# Fitting an antibody Fv to the protein component of ribonuclease P

A surface rich in arginine poses a mixed chemical problem. Each arginine offers a charged tip, a flat face and a nonpolar stem, so a partner may meet it with an acid, a ring or a hydrogen bond. The target here, the protein component of bacterial ribonuclease P, spreads such residues across a helix, several strands and their loops, alongside exposed aromatic side chains.

Target sequence: MGLSPAKERFCFPKRLVIKKSREFNLVFRQGKRFGGCGFSLVFLENGYGFSRIGISVNRRIKGAVRRNRIKRIIRESFRLNRKIYPQCADLVFVVWPDFDLRSPAEITAAVAKINGFDPAEK

Starting Fv: VH: EVQLVESGGGLVQPGGSLRLSCAASGFTFSDYSIHWVRQAPGKGLEWVASIIVDSSTTYYADSVKGRFTISADTSKNTAYLQMNSLRAEDTAVYYCARVDYIDGSTPLGYWGQGTLVTVSS VL: DIQMTQSPSSLSASVGDRVTITCRASQSIGYFLAWYQQKPGKAPKLLIYSAASLQSGVPSRFSGSRSGTDFTLTISSLQPEDFATYYCQQGFSDPWTFGQGTKVEIK

Structure prediction before any mutation:
């Protein structure tokens, strides 16, 4: 696939982020679940030409600085490594209390290892 | 206040049919999934069927596939379980329940009081 | 199908006791596990969701934990109103399945 005109500038526009409760609930209701160590992914194909990411940090994970850092490194993994994530899907990244990944690279490696995860490949 | 009220239970012969109703109130019905869970006398809980109301997507336990049909009527805020070809092992209290979308785990947060179905000669 | 195996099937305990009920999933289900309490003649009541998160209105003496595919419900100091049957339930994949239940009886 040759998408050279819209070069990958590693931008993260707001349109790529799921923020509304109804959108999260739709993915949770209809989406397919995949488990990782300390996190889960739920994804639902959308009708857009691009994927979106929402991040759900479990309420038992305390501290605004910690919670915001977790969200930041997950968004960076998604922004920098779009190919390992589902294409044209709404994705919710669910962070559980035993989450121990500390960098975008670690998150990317962990996502790539999910058993049975097939980002829109047949 | 979220409420689920089941009705339509009763005594029926093997091979007979019965339709259960689950009247919902206190929430936007079309935004949720409705589930039927049954419990035979003295036994544990068994998931039976579910419907995603807005898409009408349905799921069934293997024990009831081909015999039971779940449906929903958004104009009446009511889910239904049509039970055909009933067997003695279908004897149970039938609960309807609504998923609670808290954090992606989707637990059954709200339950009705249950309605008894007895399948006996 | 994912099998949920509870232990014990029943237990007797005194008011004030610490009670532990376990549930094992036959495969990984992450944190997609709920605990329910059911009293005779009543509908089940959600206690714990996401393996360890306490439902609103549930007393803090209830807690849940996860280690791999093993899940635990703990009542730190048993009260008279806690005599009931407890069920775990996985919500990871269809069909949703319940454990067989654990009956907690007064000694």
């Amino acid at each position: 696939m040759g998408l050279s005109p819209a070069k990958e500038r590693f931008c993260f526009p707001k349109r790529l982020v799921i923020k509304k409760s109804r959108e999260f609930n739709l993915v949770f209701r209809q989406g397919k679940r995949f488990g990782g160590c300390g996190f889960s992914l739920v994804f639902l194909e959308n009708g857009y030409g691009f994927s979106r990411i929402g991040i759900s940090v479990n309420r038992r994970i305390k501290g605004a600085v910690r919670r915001n850092r977790i969200k930041r490194i997950i968004r960076e993994s998604f922004r920098l490594n779009r190919k390992i994530y589902p294409q044209c899907a709404d994705l919710v990244f669910v962070v559980w209390p035993d989450f121990d990944l500390r960098s975008p690279a670690e998150i990317t490696a962990a996502v790539a290892k999910i058993n049975g995860f097939d980002p829109a490949e047949k | 206040e979220v409420q689920l009220v089941e009705s339509g239970g009763g005594l029926v012969q093997p091979g007979g049919s019965l339709r259960l109703s689950c009247a919902a109130s206190g929430f936007t019905f079309s935004d949720y999934s409705i589930h039927w869970v049954r419990q035979a006398p003295g036994k544990g809980l068994e998931w039976v069927a579910s419907i995603i109301v807005d898409s009408s997507t349905t799921y069934y336990a293997d024990s009831v596939k081909g015999r039971f049909t779940i449906s929903a009527d958004t104009s009446k805020n009511t889910a239904y379980l049509q039970m055909n070809s009933l067997r003695a092992e279908d004897t149970a209290v039938y609960y309807c329940a609504r998923v609670d979308y808290i954090d992606g785990s989707t637990p059954l947060g709200y339950w009705g009081q249950g309605t008894l179905v007895t399948v006996s000669s | 199908d994912i099998q949920m195996t509870q232990s014990p099937s029943s237990l007797s305990a005194s008011v004030g006791d610490r009670v532990t009920i376990t549930c094992r999933a036959s495969q990984s289900i992450g944190y997609f596990l709920a605990w329910y309490q059911q009293k005779p003649g009543k509908a089940p009541k959600l206690l714990i969701y996401s393996a360890a998160s306490l439902q609103s209105g549930v007393p803090s003496r209830f807690s849940g934990s996860r280690s791999g595919t093993d899940f635990t419900l703990t009542i730190s100091s048993l009260q008279p109103e806690d005599f009931a049957t407890y069920y775990c339930q996985q919500g990871f994949s269809d069909p949703w399945t319940f454990g067989q239940g654990t009956k907690v009886e007064i000694k």

Numbering runs sequentially along each chain, rather than by an antibody convention. Every structure and effect described here comes from computational prediction, not from measurement.

At the start, the heavy chain mainly faces the helix bearing target R29 and Q30, while the light chain covers target R33, S40 and the W96–D98 loop. Each round mutates the current lead, initially this Fv, and is compared with it.

## Round 1: heavy-chain D31I

Heavy-chain D31I leaves predicted binding essentially unchanged. The CDR-H1 aspartate forms a salt bridge with target R22, and its backbone hydrogen-bonds to target R29. Isoleucine keeps only the backbone bond, which suggests that the salt bridge adds little. The starting Fv remains the lead.

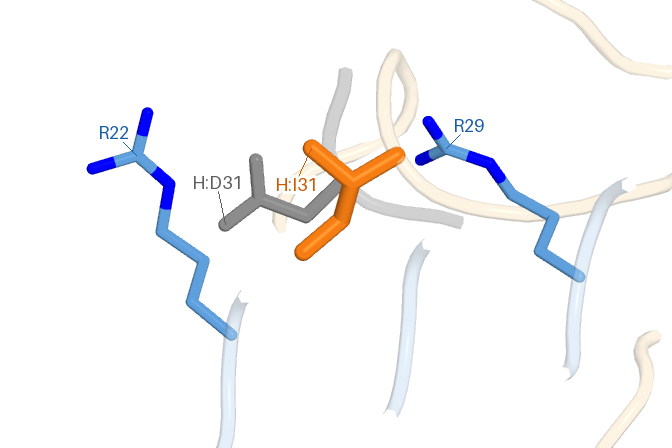
Heavy-chain D31I beside target R22 and R29, with the old side chain gray, the new one orange and target residues blue. The close-ups each come from a single predicted structure, whose polar contacts are dashed; the text goes by what most predictions agree on, which may be fewer bonds.

## Round 2: heavy-chain G104D

With heavy-chain G104D, predicted binding is much weaker, and the mutation is dropped. The CDR-H3 glycine makes a backbone hydrogen bond to target R33, whereas the variant cannot be placed reliably. Aspartate may lack room here, or may disfavor a loop shape that glycine allows.

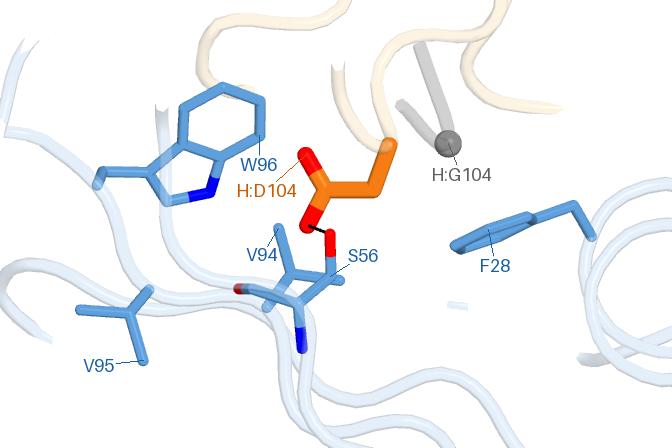
Heavy-chain G104D with target F28, S56, V94, V95 and W96.

## Round 3: light-chain F32Y

Light-chain F32Y makes predicted binding much stronger and becomes the current lead. Both rings occupy the same CDR-L1 position against target R33, S40 and W96, so local contacts do not explain the gain. Farther away, heavy-chain D103 now meets target N58 and R59 and hydrogen-bonds to the latter's backbone. The added hydroxyl may subtly reseat the Fv.

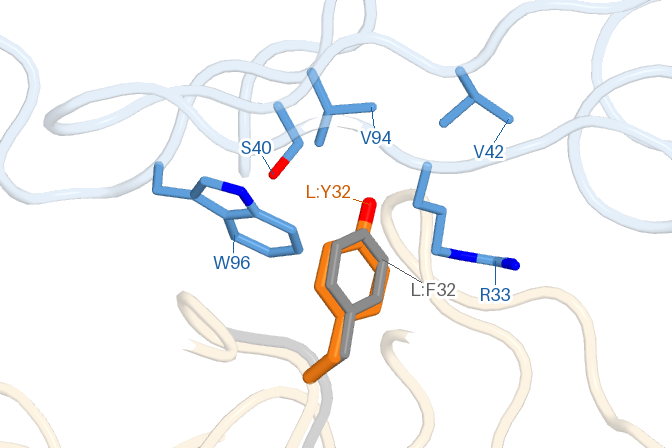
Light-chain F32Y among target R33, S40, V42, V94 and W96.

## Round 4: heavy-chain D103E

Predicted binding weakens with heavy-chain D103E, so aspartate stays. Either acid at this CDR-H3 position forms a salt bridge with target R59 and bonds to its backbone. Glutamate, however, loses contact with target N58, and heavy-chain T106 leaves target F28. With charge conserved, the extra methylene probably spoils the fit.

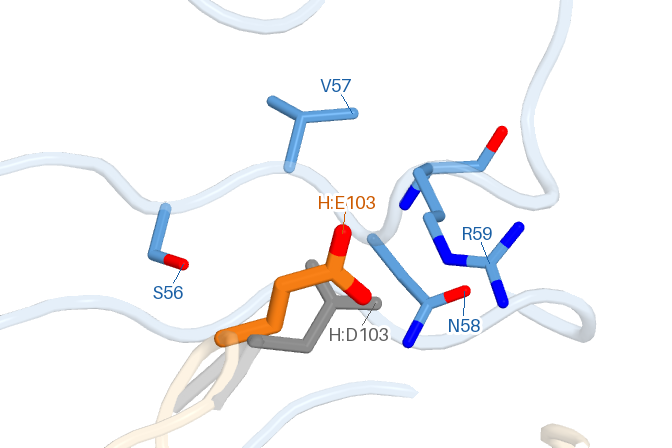
Heavy-chain D103E next to target S56, V57, N58 and R59.

## Round 5: light-chain Y31F

Light-chain Y31F has no clear effect on predicted binding and is not kept. Phenylalanine preserves the CDR-L1 contacts with target W96, P97 and D98 but gives up the hydrogen bond to that aspartate. The hydroxyl appears dispensable.

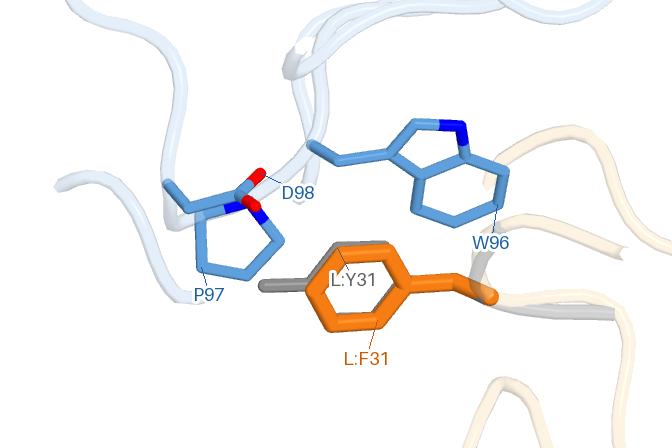
Light-chain Y31F alongside target W96, P97 and D98.

## Round 6: light-chain G30N

Stronger predicted binding follows light-chain G30N, which joins the lead. The CDR-L1 glycine has no lasting contact with the target. Asparagine hydrogen-bonds to the backbone of target G36 and F39 and also to target W96, while light-chain Y32 gains a bond to target S40. An amide both donates and accepts hydrogen bonds, which plausibly suits these exposed polar groups.

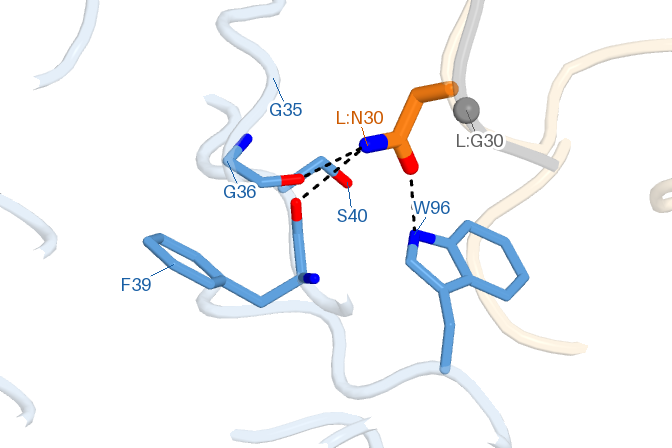
Light-chain G30N with target G35, G36, F39, S40 and W96.

## Round 7: heavy-chain Y101L + light-chain Y31S + Y32R

Combining heavy-chain Y101L with light-chain Y31S + Y32R gives far weaker predicted binding, and the lead is unchanged. In the lead, heavy-chain Y101 of CDR-H3 rests against target N25 and R29, hydrogen-bonding to the arginine, while the two light-chain tyrosines flank target W96. Without these three rings no dependable complex emerges, though this round cannot apportion the loss.

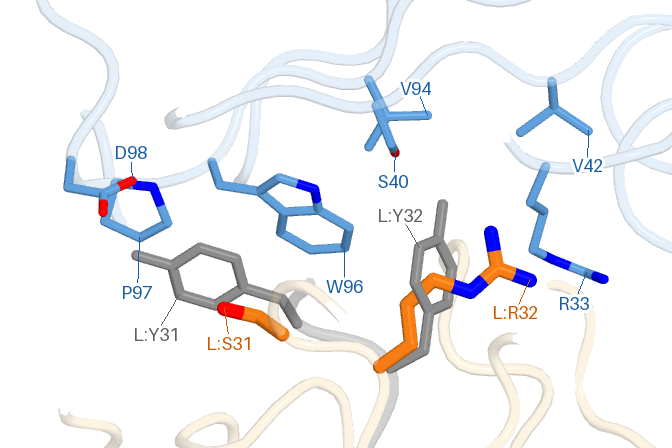
Light-chain Y31S + Y32R overlaid on the earlier pose, with target R33, S40, V42, V94, W96, P97 and D98.

## Round 8: heavy-chain S33N

Predicted binding holds level with heavy-chain S33N. The CDR-H1 serine only grazes target R29, whereas asparagine lies against it and bonds to its backbone. Heavy-chain D54, D103 and T106 also gain hydrogen bonds, to target Q30, N58 and R33 respectively. These bring no evident benefit, perhaps because they replace bonds to water, and the lead keeps serine.

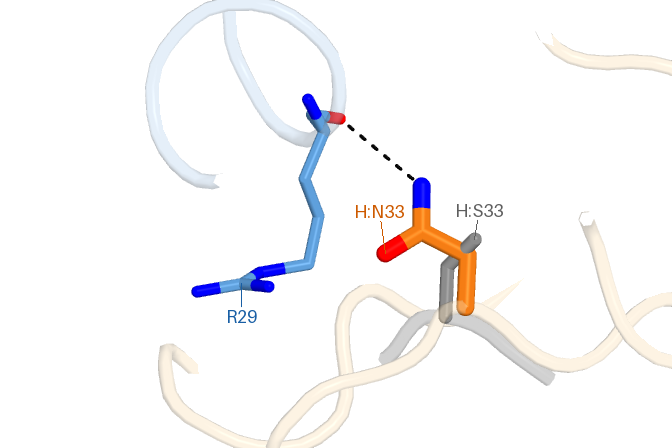
Heavy-chain S33N beside target R29.

## Round 9: light-chain N30Y + Y31M + Y32D

Light-chain N30Y + Y31M + Y32D sharply weakens predicted binding and is discarded. It removes the amide that bonds to target G36, F39 and W96, together with both rings around that tryptophan. The variant's placement is too uncertain to reveal new contacts, and no single mutation can be blamed.

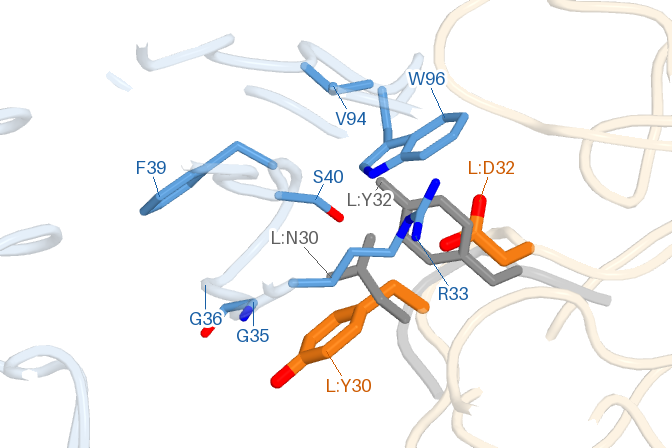
Light-chain N30Y + Y32D with target R33, G35, G36, F39, S40, V94 and W96.

## Round 10: heavy-chain D31A

Heavy-chain D31A neither strengthens nor weakens predicted binding appreciably, and is not adopted. Alanine loses the salt bridge to target R22 and the backbone bond to target R29, and light-chain F92 slips off target G35. Heavy-chain S30 and D54 now engage target R22, possibly compensating. As in round 1, this aspartate looks replaceable.

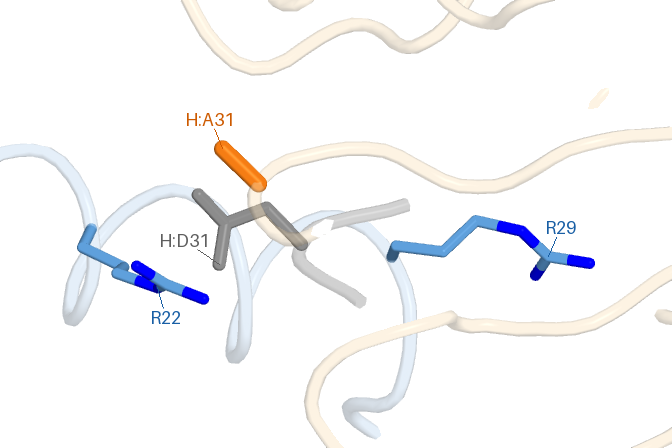
Heavy-chain D31A near target R22 and R29.

## Round 11: light-chain Y31F + S53W + F92H

For light-chain Y31F + S53W + F92H, predicted binding is far weaker, so the lead stands. No trustworthy arrangement is found. Because Y31F was tolerated in an earlier lead, suspicion falls on the other two mutations. S53W puts bulk where a CDR-L2 serine just brushes target R60, and F92H makes the CDR-L3 ring over target R33, F34 and G35 smaller and more polar.

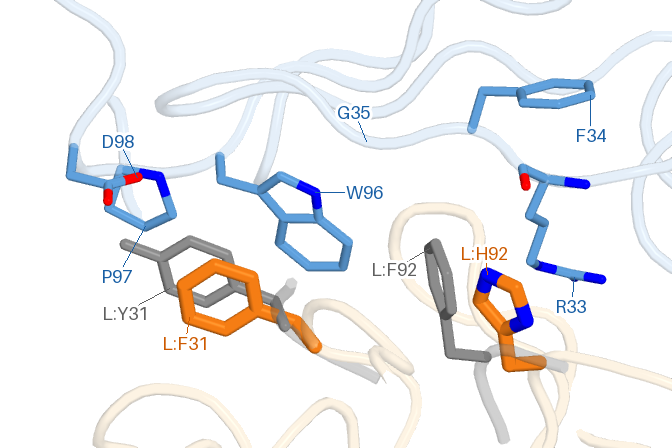
Light-chain Y31F + F92H with target R33, F34, G35, W96, P97 and D98.

## Round 12: light-chain F92I

Light-chain F92I yields weaker predicted binding and is set aside. Phenylalanine spans target R33, F34 and G35, but isoleucine scarcely reaches the arginine. Heavy-chain contacts with target N58 and F28 also lapse, and new contacts with target Q30, S40 and R60 do not make up the difference. A flat ring seems to suit this strand better than a branched side chain.

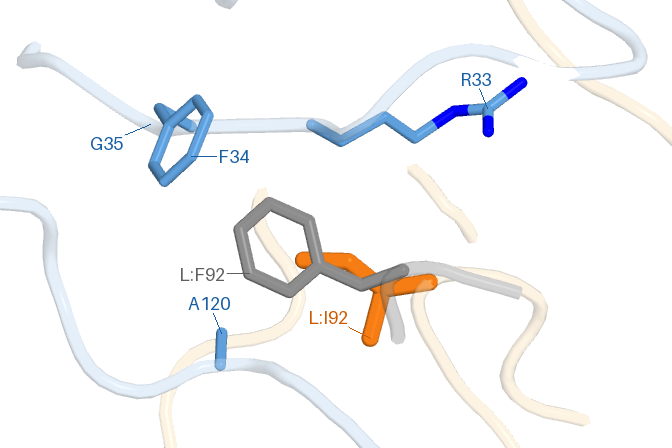
Light-chain F92I with target R33, F34, G35 and A120.

## Round 13: heavy-chain S33N + I52T + light-chain Y32F

Predicted binding is weaker when heavy-chain S33N + I52T accompanies light-chain Y32F, and the set is not kept. The asparagine again bonds to the backbone of target R29, and the CDR-H2 threonine retains isoleucine's contacts with target R29 and Q30. Phenylalanine keeps the ring contacts but loses the hydrogen bond to target S40. Round 3 makes the missing hydroxyl the likeliest cause, although it is not isolated here.

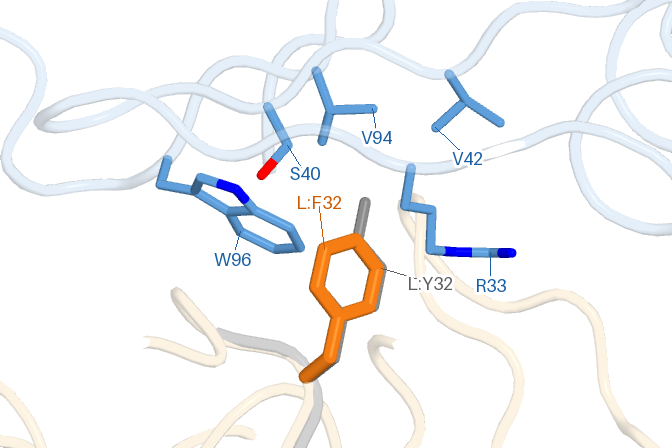
Light-chain Y32F among target R33, S40, V42, V94 and W96.

## Round 14: light-chain Y31V

Light-chain Y31V weakens predicted binding, so tyrosine remains. Valine still touches target W96 but no longer reaches target P97 or D98. Elsewhere, contacts with target R33 and G35 appear and one with target N58 disappears. Since phenylalanine was tolerated, the breadth of the ring appears to be what counts.

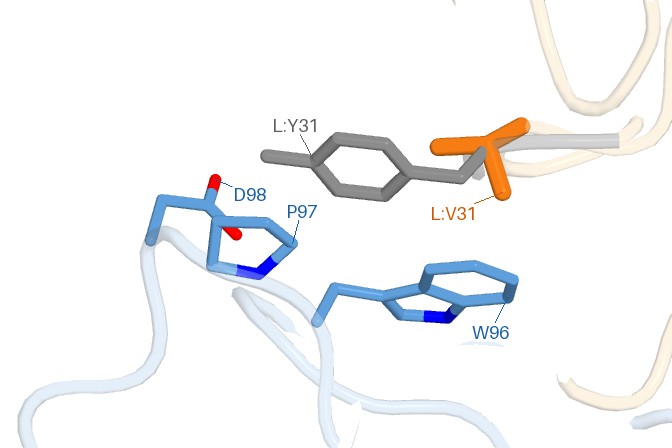
Light-chain Y31V alongside target W96, P97 and D98.

## Round 15: heavy-chain I52T

On its own, heavy-chain I52T leaves predicted binding about where it was, and the lead does not change. Threonine, smaller but likewise branched, meets target R29 and Q30 as isoleucine does, while light-chain N30 gains contact with target G35. A fully nonpolar side chain seems unnecessary against these polar residues.

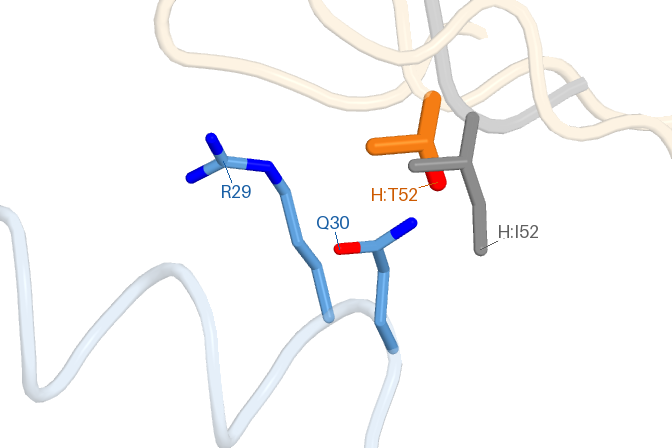
Heavy-chain I52T against target R29 and Q30.

## Round 16: light-chain Y32R

Much weaker predicted binding results from light-chain Y32R, which is dropped. Tyrosine fits among target R33, S40 and W96 and bonds to the serine, whereas the arginine variant has no reliable position on the target. Losing the ring and placing a positive charge near target R33 probably both hurt. This mutation alone could account for round 7.

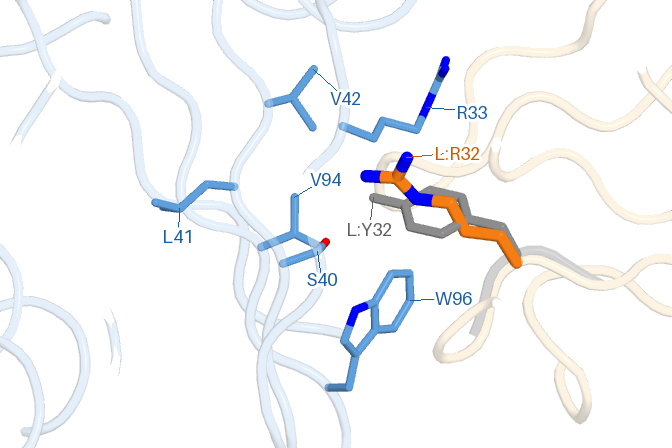
Light-chain Y32R overlaid on the earlier pose, with target R33, S40, L41, V42, V94 and W96.

## Round 17: heavy-chain S33N + I52T + light-chain D94H

Heavy-chain S33N + I52T with light-chain D94H strengthens predicted binding and becomes the lead. The asparagine adds its bond to the backbone of target R29, and the threonine keeps contact with target R29 and Q30. Heavy-chain D54 draws closer to both residues, and heavy-chain Y101 reaches target F28. Neither aspartate nor histidine at light-chain 94, in CDR-L3, touches the target consistently. The heavy-chain mutations were each neutral alone, so the gain may reflect their cooperation, an indirect effect of D94H, or both.

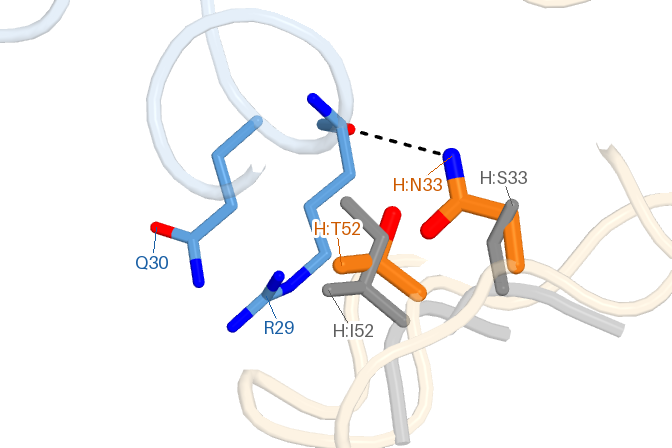
Heavy-chain S33N + I52T at target R29 and Q30.

## The resulting Fv

The best design overall carries heavy-chain S33N + I52T and light-chain G30N + F32Y + D94H. Its interface is modelled with confidence, and its predicted binding is far stronger than that of the starting Fv.

Final Fv: VH: EVQLVESGGGLVQPGGSLRLSCAASGFTFSDYNIHWVRQAPGKGLEWVASITVDSSTTYYADSVKGRFTISADTSKNTAYLQMNSLRAEDTAVYYCARVDYIDGSTPLGYWGQGTLVTVSS VL: DIQMTQSPSSLSASVGDRVTITCRASQSINYYLAWYQQKPGKAPKLLIYSAASLQSGVPSRFSGSRSGTDFTLTISSLQPEDFATYYCQQGFSHPWTFGQGTKVEIK

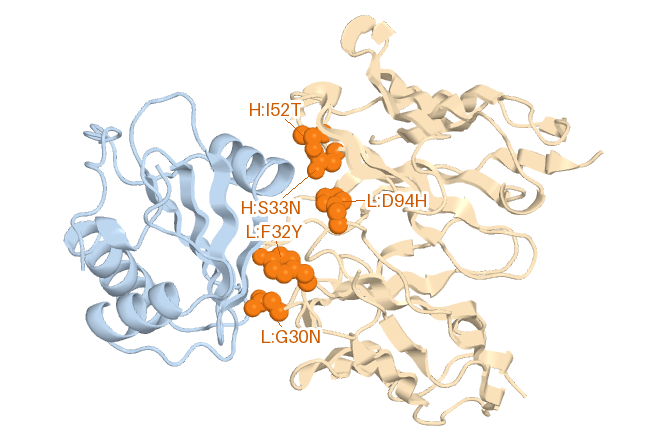
The whole final complex, with the target pale blue, the Fv pale orange and side chains that differ from the start as orange spheres.

## What this target wants from a binder

The predictions favor a light-chain cluster of rings and one amide around target R33, S40 and W96. Light-chain 32 does best as tyrosine, combining a ring with a hydroxyl within reach of target S40. Light-chain 31 calls for a ring across target W96–D98, with or without the hydroxyl, and light-chain 92 prefers phenylalanine over target R33–G35. Asparagine at light-chain 30 bonds to the backbone of target G36 and F39.

In the heavy chain, the predictions favor the shorter acid at 103, beside target N58 and R59, and glycine over aspartate at 104. Heavy-chain Y101 and D54 hold the helix around target R29, though neither is tested alone. Heavy-chain N33 and T52 help there only in the combination that includes light-chain D94H, and heavy-chain 31 tolerates the loss of its charge.

The changes to avoid, by these predictions, are arginine at light-chain 32, branched aliphatic side chains in place of the light-chain rings, and added bulk at heavy-chain 103 or 104. Basic as this surface is, the modelled preferences follow shape and well-placed hydrogen bonds more closely than added negative charge.